Our target is the 50S ribosomal protein L7ae from Clostridia.

Here is its sequence: MNHNKALNLLGFAQRAGKIISGEACTAFIKQKKVFLIILAQDASDNTKNQIIPLCRQYKIPFLELGSKIDLGISIGKSPRAVIGVLEKNFADAIWKTFY

And here is our starting nanobody, numbered sequentially along the chain: QVQLQESGGGLVQSGGSLRLSCAASRNIDDFQAMGWYRQAPGNQRELVASIISGVRELYVDSVKGRFTISRDIAENTVYLQMNSLNPEDTAVYYCKGLLYEGGRHYAYWGKGTQVTVSS

Computed backbone of the complex, before any changes:
């Protein structure tokens, strides 16, 4: 239930144009243009070791959620290891599914 | 196996302060979120404050400016400093930890500590 609600919210954020994915996420973390990073559970160790320390350095919350396939489906695209949520209201709503 | 143990509750006069502690049995950096919830009699358990990914503090509006969540990684402990307490803050306060393991999110709860604010 919580996984499905969080994935559905990613879909809504994508339709609103408030999602970024892939390598552009590192620049957005550094510029503090992202309010939440979603990491696939099956993202590579190289990806996790790049993204997690960066999020901590720039104080960006991150959440492990689903597989790369799950994340791709949620935003109507091919598999994604890293997704960035670009609006605070969507990020807060996603975290609320785990309250 | 995860255990969370709250302490620091008690009886305090209106306007007073208390500091709650939540000791964890494992590294608190392992949790994707840790926080404090409260439940008054007849009410649902509600979020009070949370630390998200160790980097972002979240507070409900009713406690902003009065409560401060913090953590001490070396002691595996999360704190809630509660200032300017009023009777509406009376509740059992629970520590919660959110872990992601084996492809699933798990919530772990402490047993709670009573906070009573007299007028």
């Amino acid at each position: 239930m919580n996984h499905n609600k969080a994935l559905n919210l990613l879909g809504f954020a994508q339709r609103a144009g408030k999602i970024i994915s892939g390598e552009a996420c590192t620049a957005f973390i550094k510029q503090k243009k992202v309010f939440l990073i979603i990491l696939a559970q099956d993202a590579s160790d190289n990806t996790k070791n790049q993204i997690i320390p960066l999020c901590r350095q720039y104080k960006i919350p991150f959440l492990e959620l689903g597989s790369k396939i799950d994340l791709g489906i949620s935003i109507g695209k091919s598999p994604r290891a890293v997704i960035g949520v670009l609006e605070k209201n969507f990020a807060d709503a996603i975290w609320k599914t785990f309250y | 196996q995860v255990q969370l143990q709250e302490s620091g509750g008690g009886l305090v006069q209106s306007g007073g302060s208390l500091r709650l502690s939540c000791a964890a049995s494992r590294n608190i950096d392992d949790f994707q979120a840790m926080g404090w919830y409260r439940q008054a009699p007849g009410n649902q358990r509600e979020l009070v404050a949370s630390i998200i990914s160790g980097v972002r503090e979240l507070y409900v509006d009713s406690v902003k400016g009065r409560f401060t969540i913090s953590r001490d990684i070396a002691e595996n402990t999360v704190y809630l400093q509660m200032n300017s307490l009023n009777p509406e803050d009376t509740a059992v306060y629970y520590c919660k930890g959110l872990l992601y393991e084996g492809g699933r999110h798990y919530a772990y709860w402490g047993k709670g500590t009573q906070v009573t604010v007299s007028s």

Every structure and effect we discuss is computed, and none has been confirmed by experiment.

We begin with Y100F and H105Y in CDR3. Y100 hydrogen-bonds to target Q41, while H105 touches L63, L65 and F98 and bonds to E64's backbone. In the prediction, these swaps appear to impair binding. The nanobody shifts, F100 moves to target I52 and F62, and Y105 keeps only F98. Lost backbone bonds to F62 and E64 may be the cost.

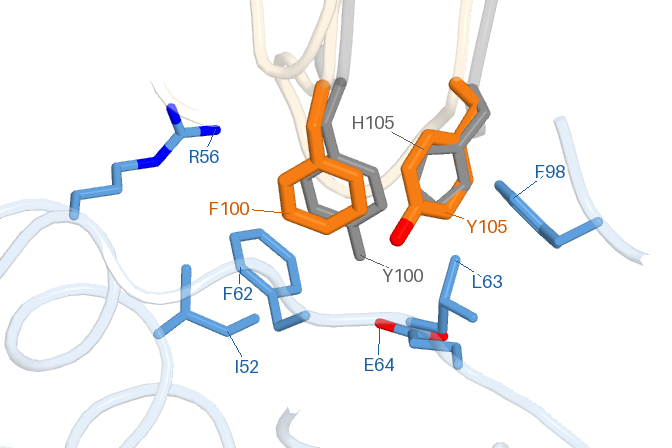
Y100F and H105Y near target I52, F62 and F98, with the old binder overlaid on the new pose, old side chains gray, new ones orange and target residues blue. In every panel, a dashed line is a polar contact in that particular model; the discussion ignores those that don't recur across predictions.

Next, S53K and R56Y in CDR2. Both original residues touch target P61, and S53 bonds to F62's backbone. This variant's predicted affinity drops sharply. No reliable pose emerges, perhaps because lysine is too long for serine's place.

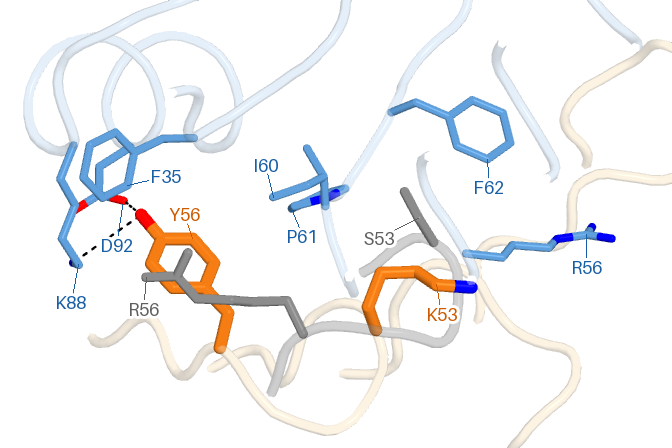
S53K and R56Y near target P61, F62 and K88.

Take L98K and G103A in CDR3. L98 rests against target F98, and G103 grazes H3 and Q41. Introducing them is expected to lower binding greatly. The complex cannot be placed with confidence, plausibly because a charge now faces an aromatic ring.

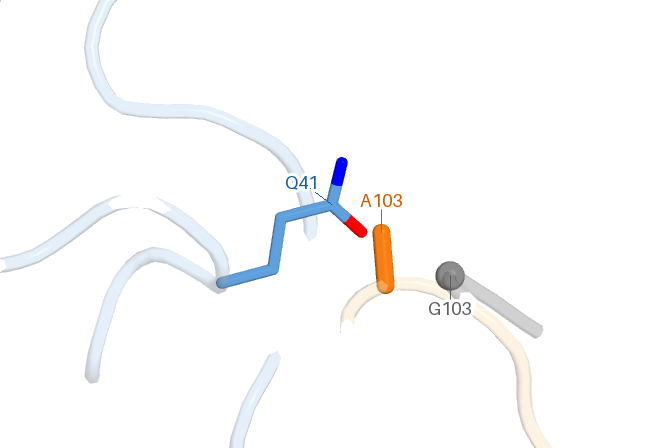
G103A near target Q41, overlaid on the earlier pose.

Now R56L joins H105Y. Binder R56 lies near the like-charged target K88, and H105 bonds to E64's backbone. The pair appears to impair modelled binding. L56 still touches P61 and Y105 keeps the bond, but binder Q32 loses L63 and E64, which may outweigh any relief from repulsion.

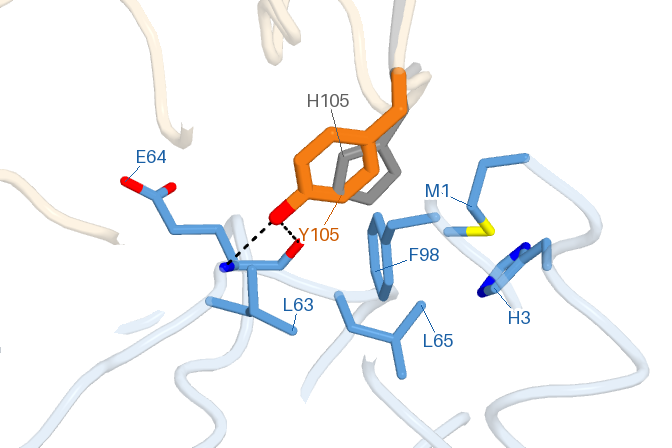
H105Y near target M1, E64 and F98.

We turn to R104D and H105F. R104 has no lasting target contact, while H105 has its backbone bond. Predicted affinity decreases. D104 stays uninvolved, and F105 retains L65 and F98 but loses L63 and the bond, which phenylalanine's ring cannot make.

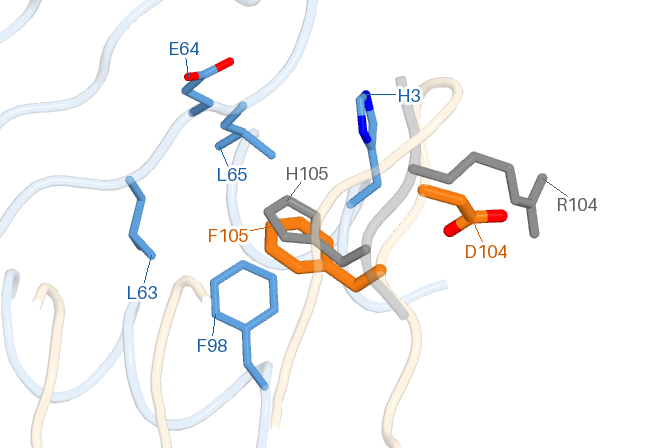
R104D and H105F near target L63, E64, L65 and F98.

Consider K96Q and Y100L in CDR3. Binder K96 bonds to target F98's backbone, and Y100 to Q41. These swaps are expected to lower binding. Q96 only brushes F98, and L100 touches Q41 and E64 without bonding, so the two missing hydrogen bonds are a likely cause.

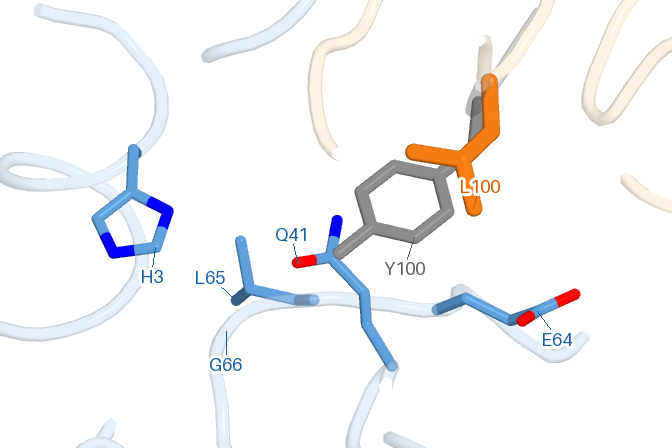
Y100L near target Q41 and E64.

Next come S53T and L98W. S53 contacts target P61 and F62, and L98 touches just F98. Together they appear to improve predicted binding, and this becomes the working design. The nanobody shifts: T53 bonds to K59's backbone, Q32 takes over the bond to F62, and W98 spreads across L63, W95, F98 and Y99. The broad indole ring probably suits this hydrophobic patch, though we cannot separate the swaps.

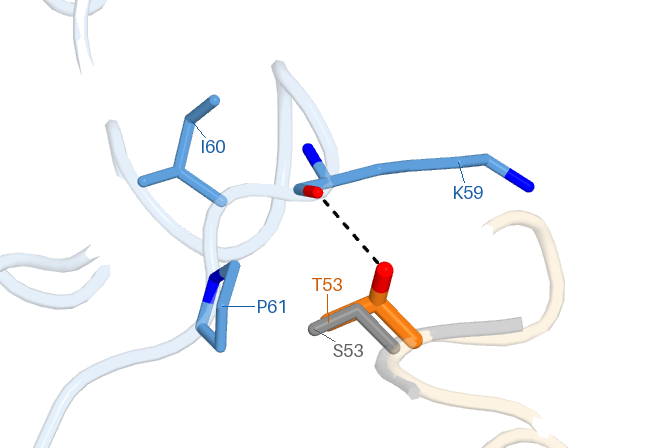
S53T near target K59, I60 and P61, with the old binder overlaid on the new pose.

On that background, we try Q32I and M34F in CDR1. Q32 bonds to target F62's backbone and touches W95, while M34 skims Y99. Predicted affinity falls steeply. There is no dependable pose, possibly because isoleucine lacks glutamine's bonding amide.

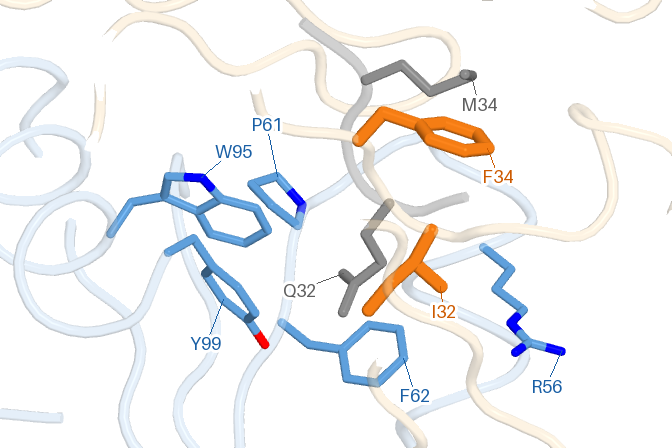
Q32I and M34F near target F62, W95 and Y99.

Now Y100W and H105R. Y100 currently lies against target I52 and F62 and bonds to target R56 and E64, while H105 bonds to E64's backbone. Introducing these is predicted to lower binding substantially. W100 keeps the packing but neither bond, R105 switches to F62's backbone, and binder G35 and S50 lose their bonds to Y99. Larger side chains may unseat this network.

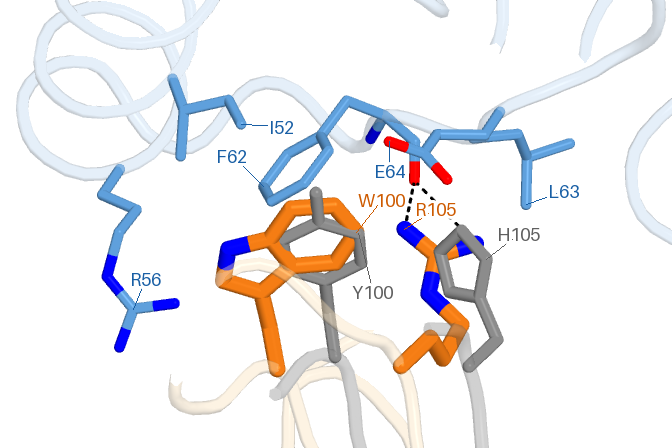
Y100W and H105R near target I52, R56, F62 and E64.

Then we have G35M and I52L. G35 bonds through its backbone to target Y99, and binder I52 touches P61 and W95. These appear to impair modelled binding. M35 contacts Y99 without the bond, binder A33 and S50 lose their packing there, and L52 gives up P61. Both sites seem sensitive to shape.

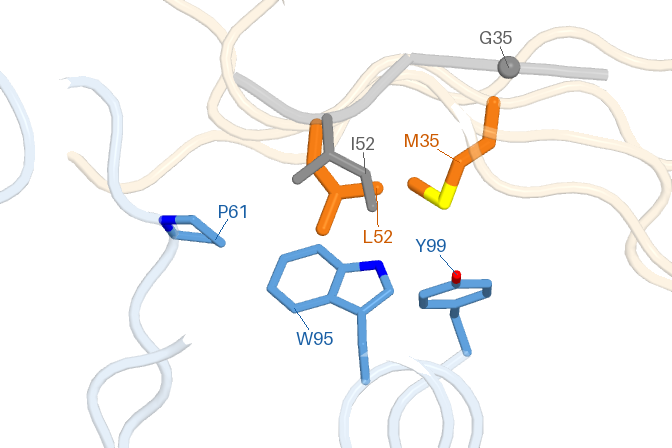
G35M and I52L near target P61, W95 and Y99.

Take L58Q in CDR2 with G103D. L58 touches target K96, and G103 grazes E64. Predicted affinity is roughly maintained, and we keep the working design. Q58 bonds to D92, but D103 sits near the acidic D45 and E64, so gain and penalty may cancel.

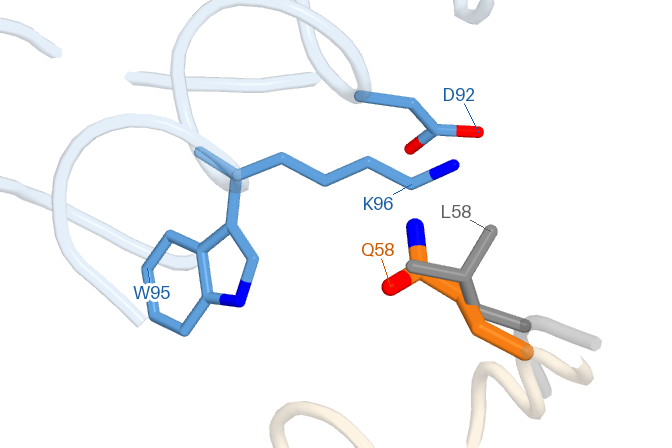
L58Q near target D92, W95 and K96.

Next, L58R and Y100A. L58 meets target K96, and Y100 spans target I52, F62 and E64. These swaps are expected to lower binding severely. No convincing pose forms. Alanine removes a well-connected ring, and arginine could repel the target's lysine.

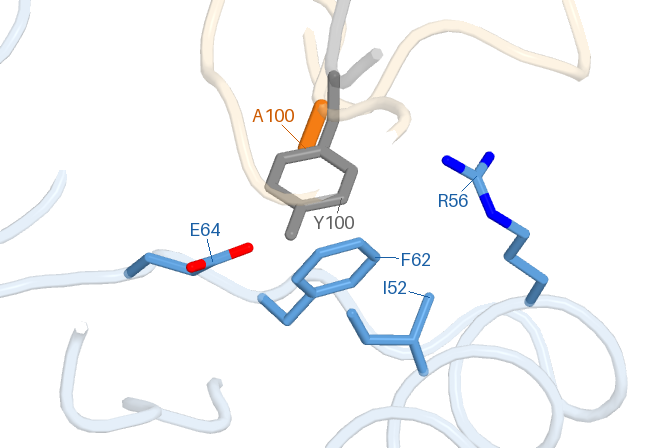
Y100A near target I52, R56, F62 and E64.

Consider I52T and R56G. Binder I52 covers P61 and W95, while binder R56 now bonds to F35's backbone and forms a salt bridge with D92. The pair appears to impair predicted binding badly. The pose becomes uncertain, probably because hydrophobic cover and a charge pair go together.

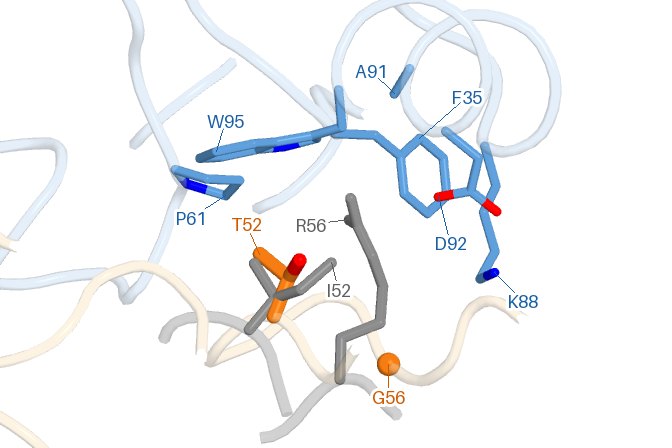
I52T and R56G near target F35, P61, D92 and W95.

Now M34Y in CDR1 and V55T in CDR2. M34 skims target Y99, and V55 touches K59. This variant's predicted affinity increases, making it the working design. Y34 and T55 keep much the same contacts, and binder G35 even loses its bond to Y99, so the contacts do not explain the gain.

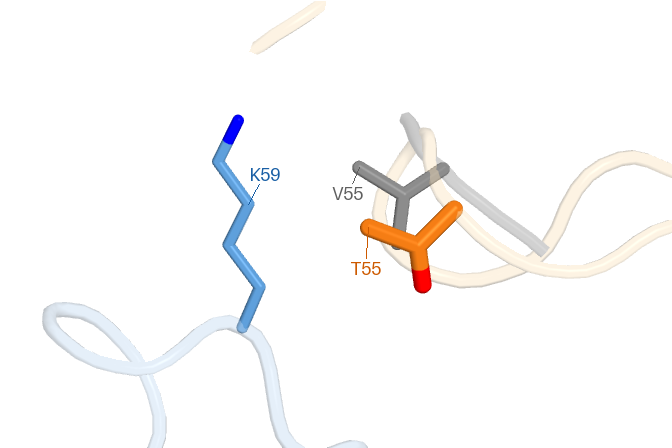
V55T near target K59.

From there, we try I52D and G103E. Binder I52 sits on P61 and W95, and G103 lies at the fringe of E64. Introducing the acids is expected to lower binding drastically. No trustworthy pose results. One charge faces a hydrophobic surface and the other a like charge, so either could contribute.

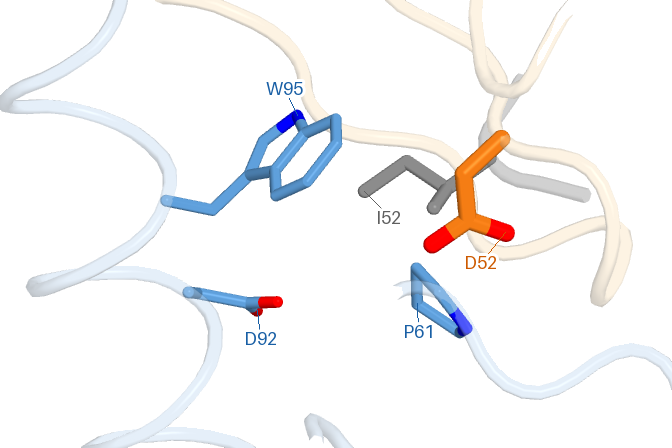
I52D near target P61, D92 and W95.

Then come A33Y in CDR1 and L58W. A33 nestles against target W95 and Y99, and L58 against D92 and K96. These appear to impair modelled binding heavily. The nanobody finds no settled position, suggesting too little room for one or both rings.

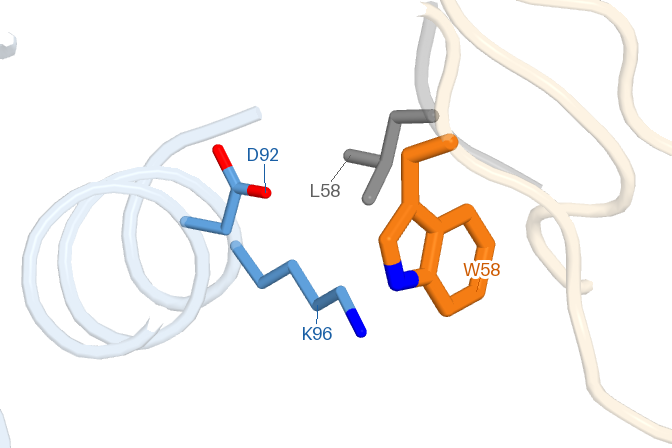
L58W near target D92 and K96, overlaid on the earlier pose.

We turn to Q32T and G103V. Q32 bonds to target F62's backbone, and G103 just brushes E64. Predicted affinity decreases sharply. The pose is again unreliable. Threonine may be too short to make the bond, or valine may distort the loop.

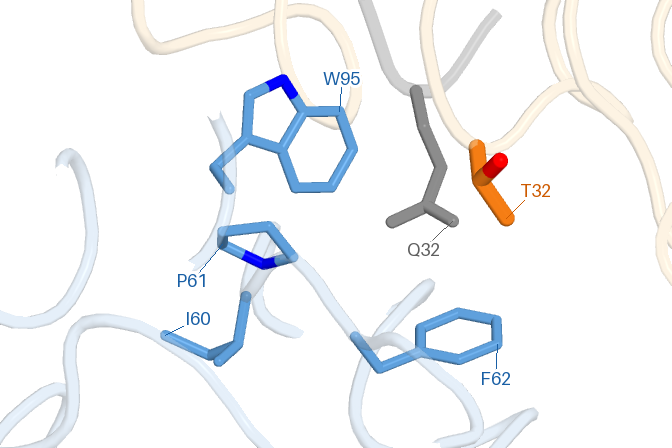
Q32T near target P61, F62 and W95.

Our best design overall carries M34Y, S53T, V55T and L98W. It is predicted to bind better than the start, with moderate confidence in its interface.

Here is its sequence: QVQLQESGGGLVQSGGSLRLSCAASRNIDDFQAYGWYRQAPGNQRELVASIITGTRELYVDSVKGRFTISRDIAENTVYLQMNSLNPEDTAVYYCKGWLYEGGRHYAYWGKGTQVTVSS

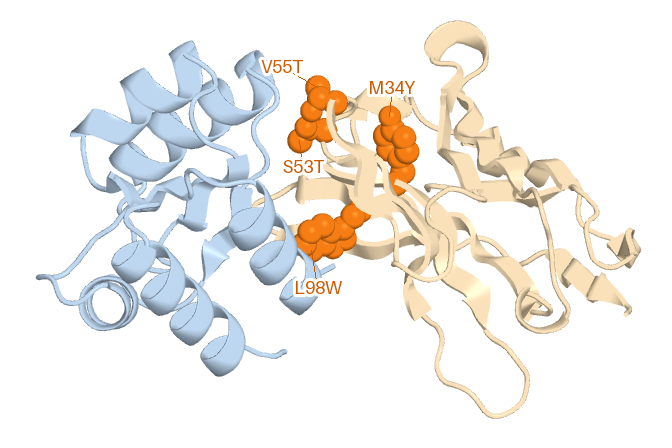
The final complex, with the target pale blue, the binder pale orange and side chains that differ from the start as orange spheres.

So what does this target want? The predictions favor hydrophobic cover for its P61, L63, W95, F98 and Y99, supplied by a broad aromatic at binder position 98, isoleucine at 52 and a small residue at 33. Binder Y37, L47 and S50 help enclose Y99.

Around that patch, they favor polar side chains that reach the target's backbone: Q32 to F62, T53 to K59, and binder R56 to F35, with its salt bridge to D92. Binder Y100 combines packing with a bond to E64, and no variant replacing it or H105 comes out ahead.

They argue against charge at binder positions 52 and 98, bulk at 33, 35 and 58, and losing glutamine at 32. Since every swap comes with a partner, these preferences remain inferences.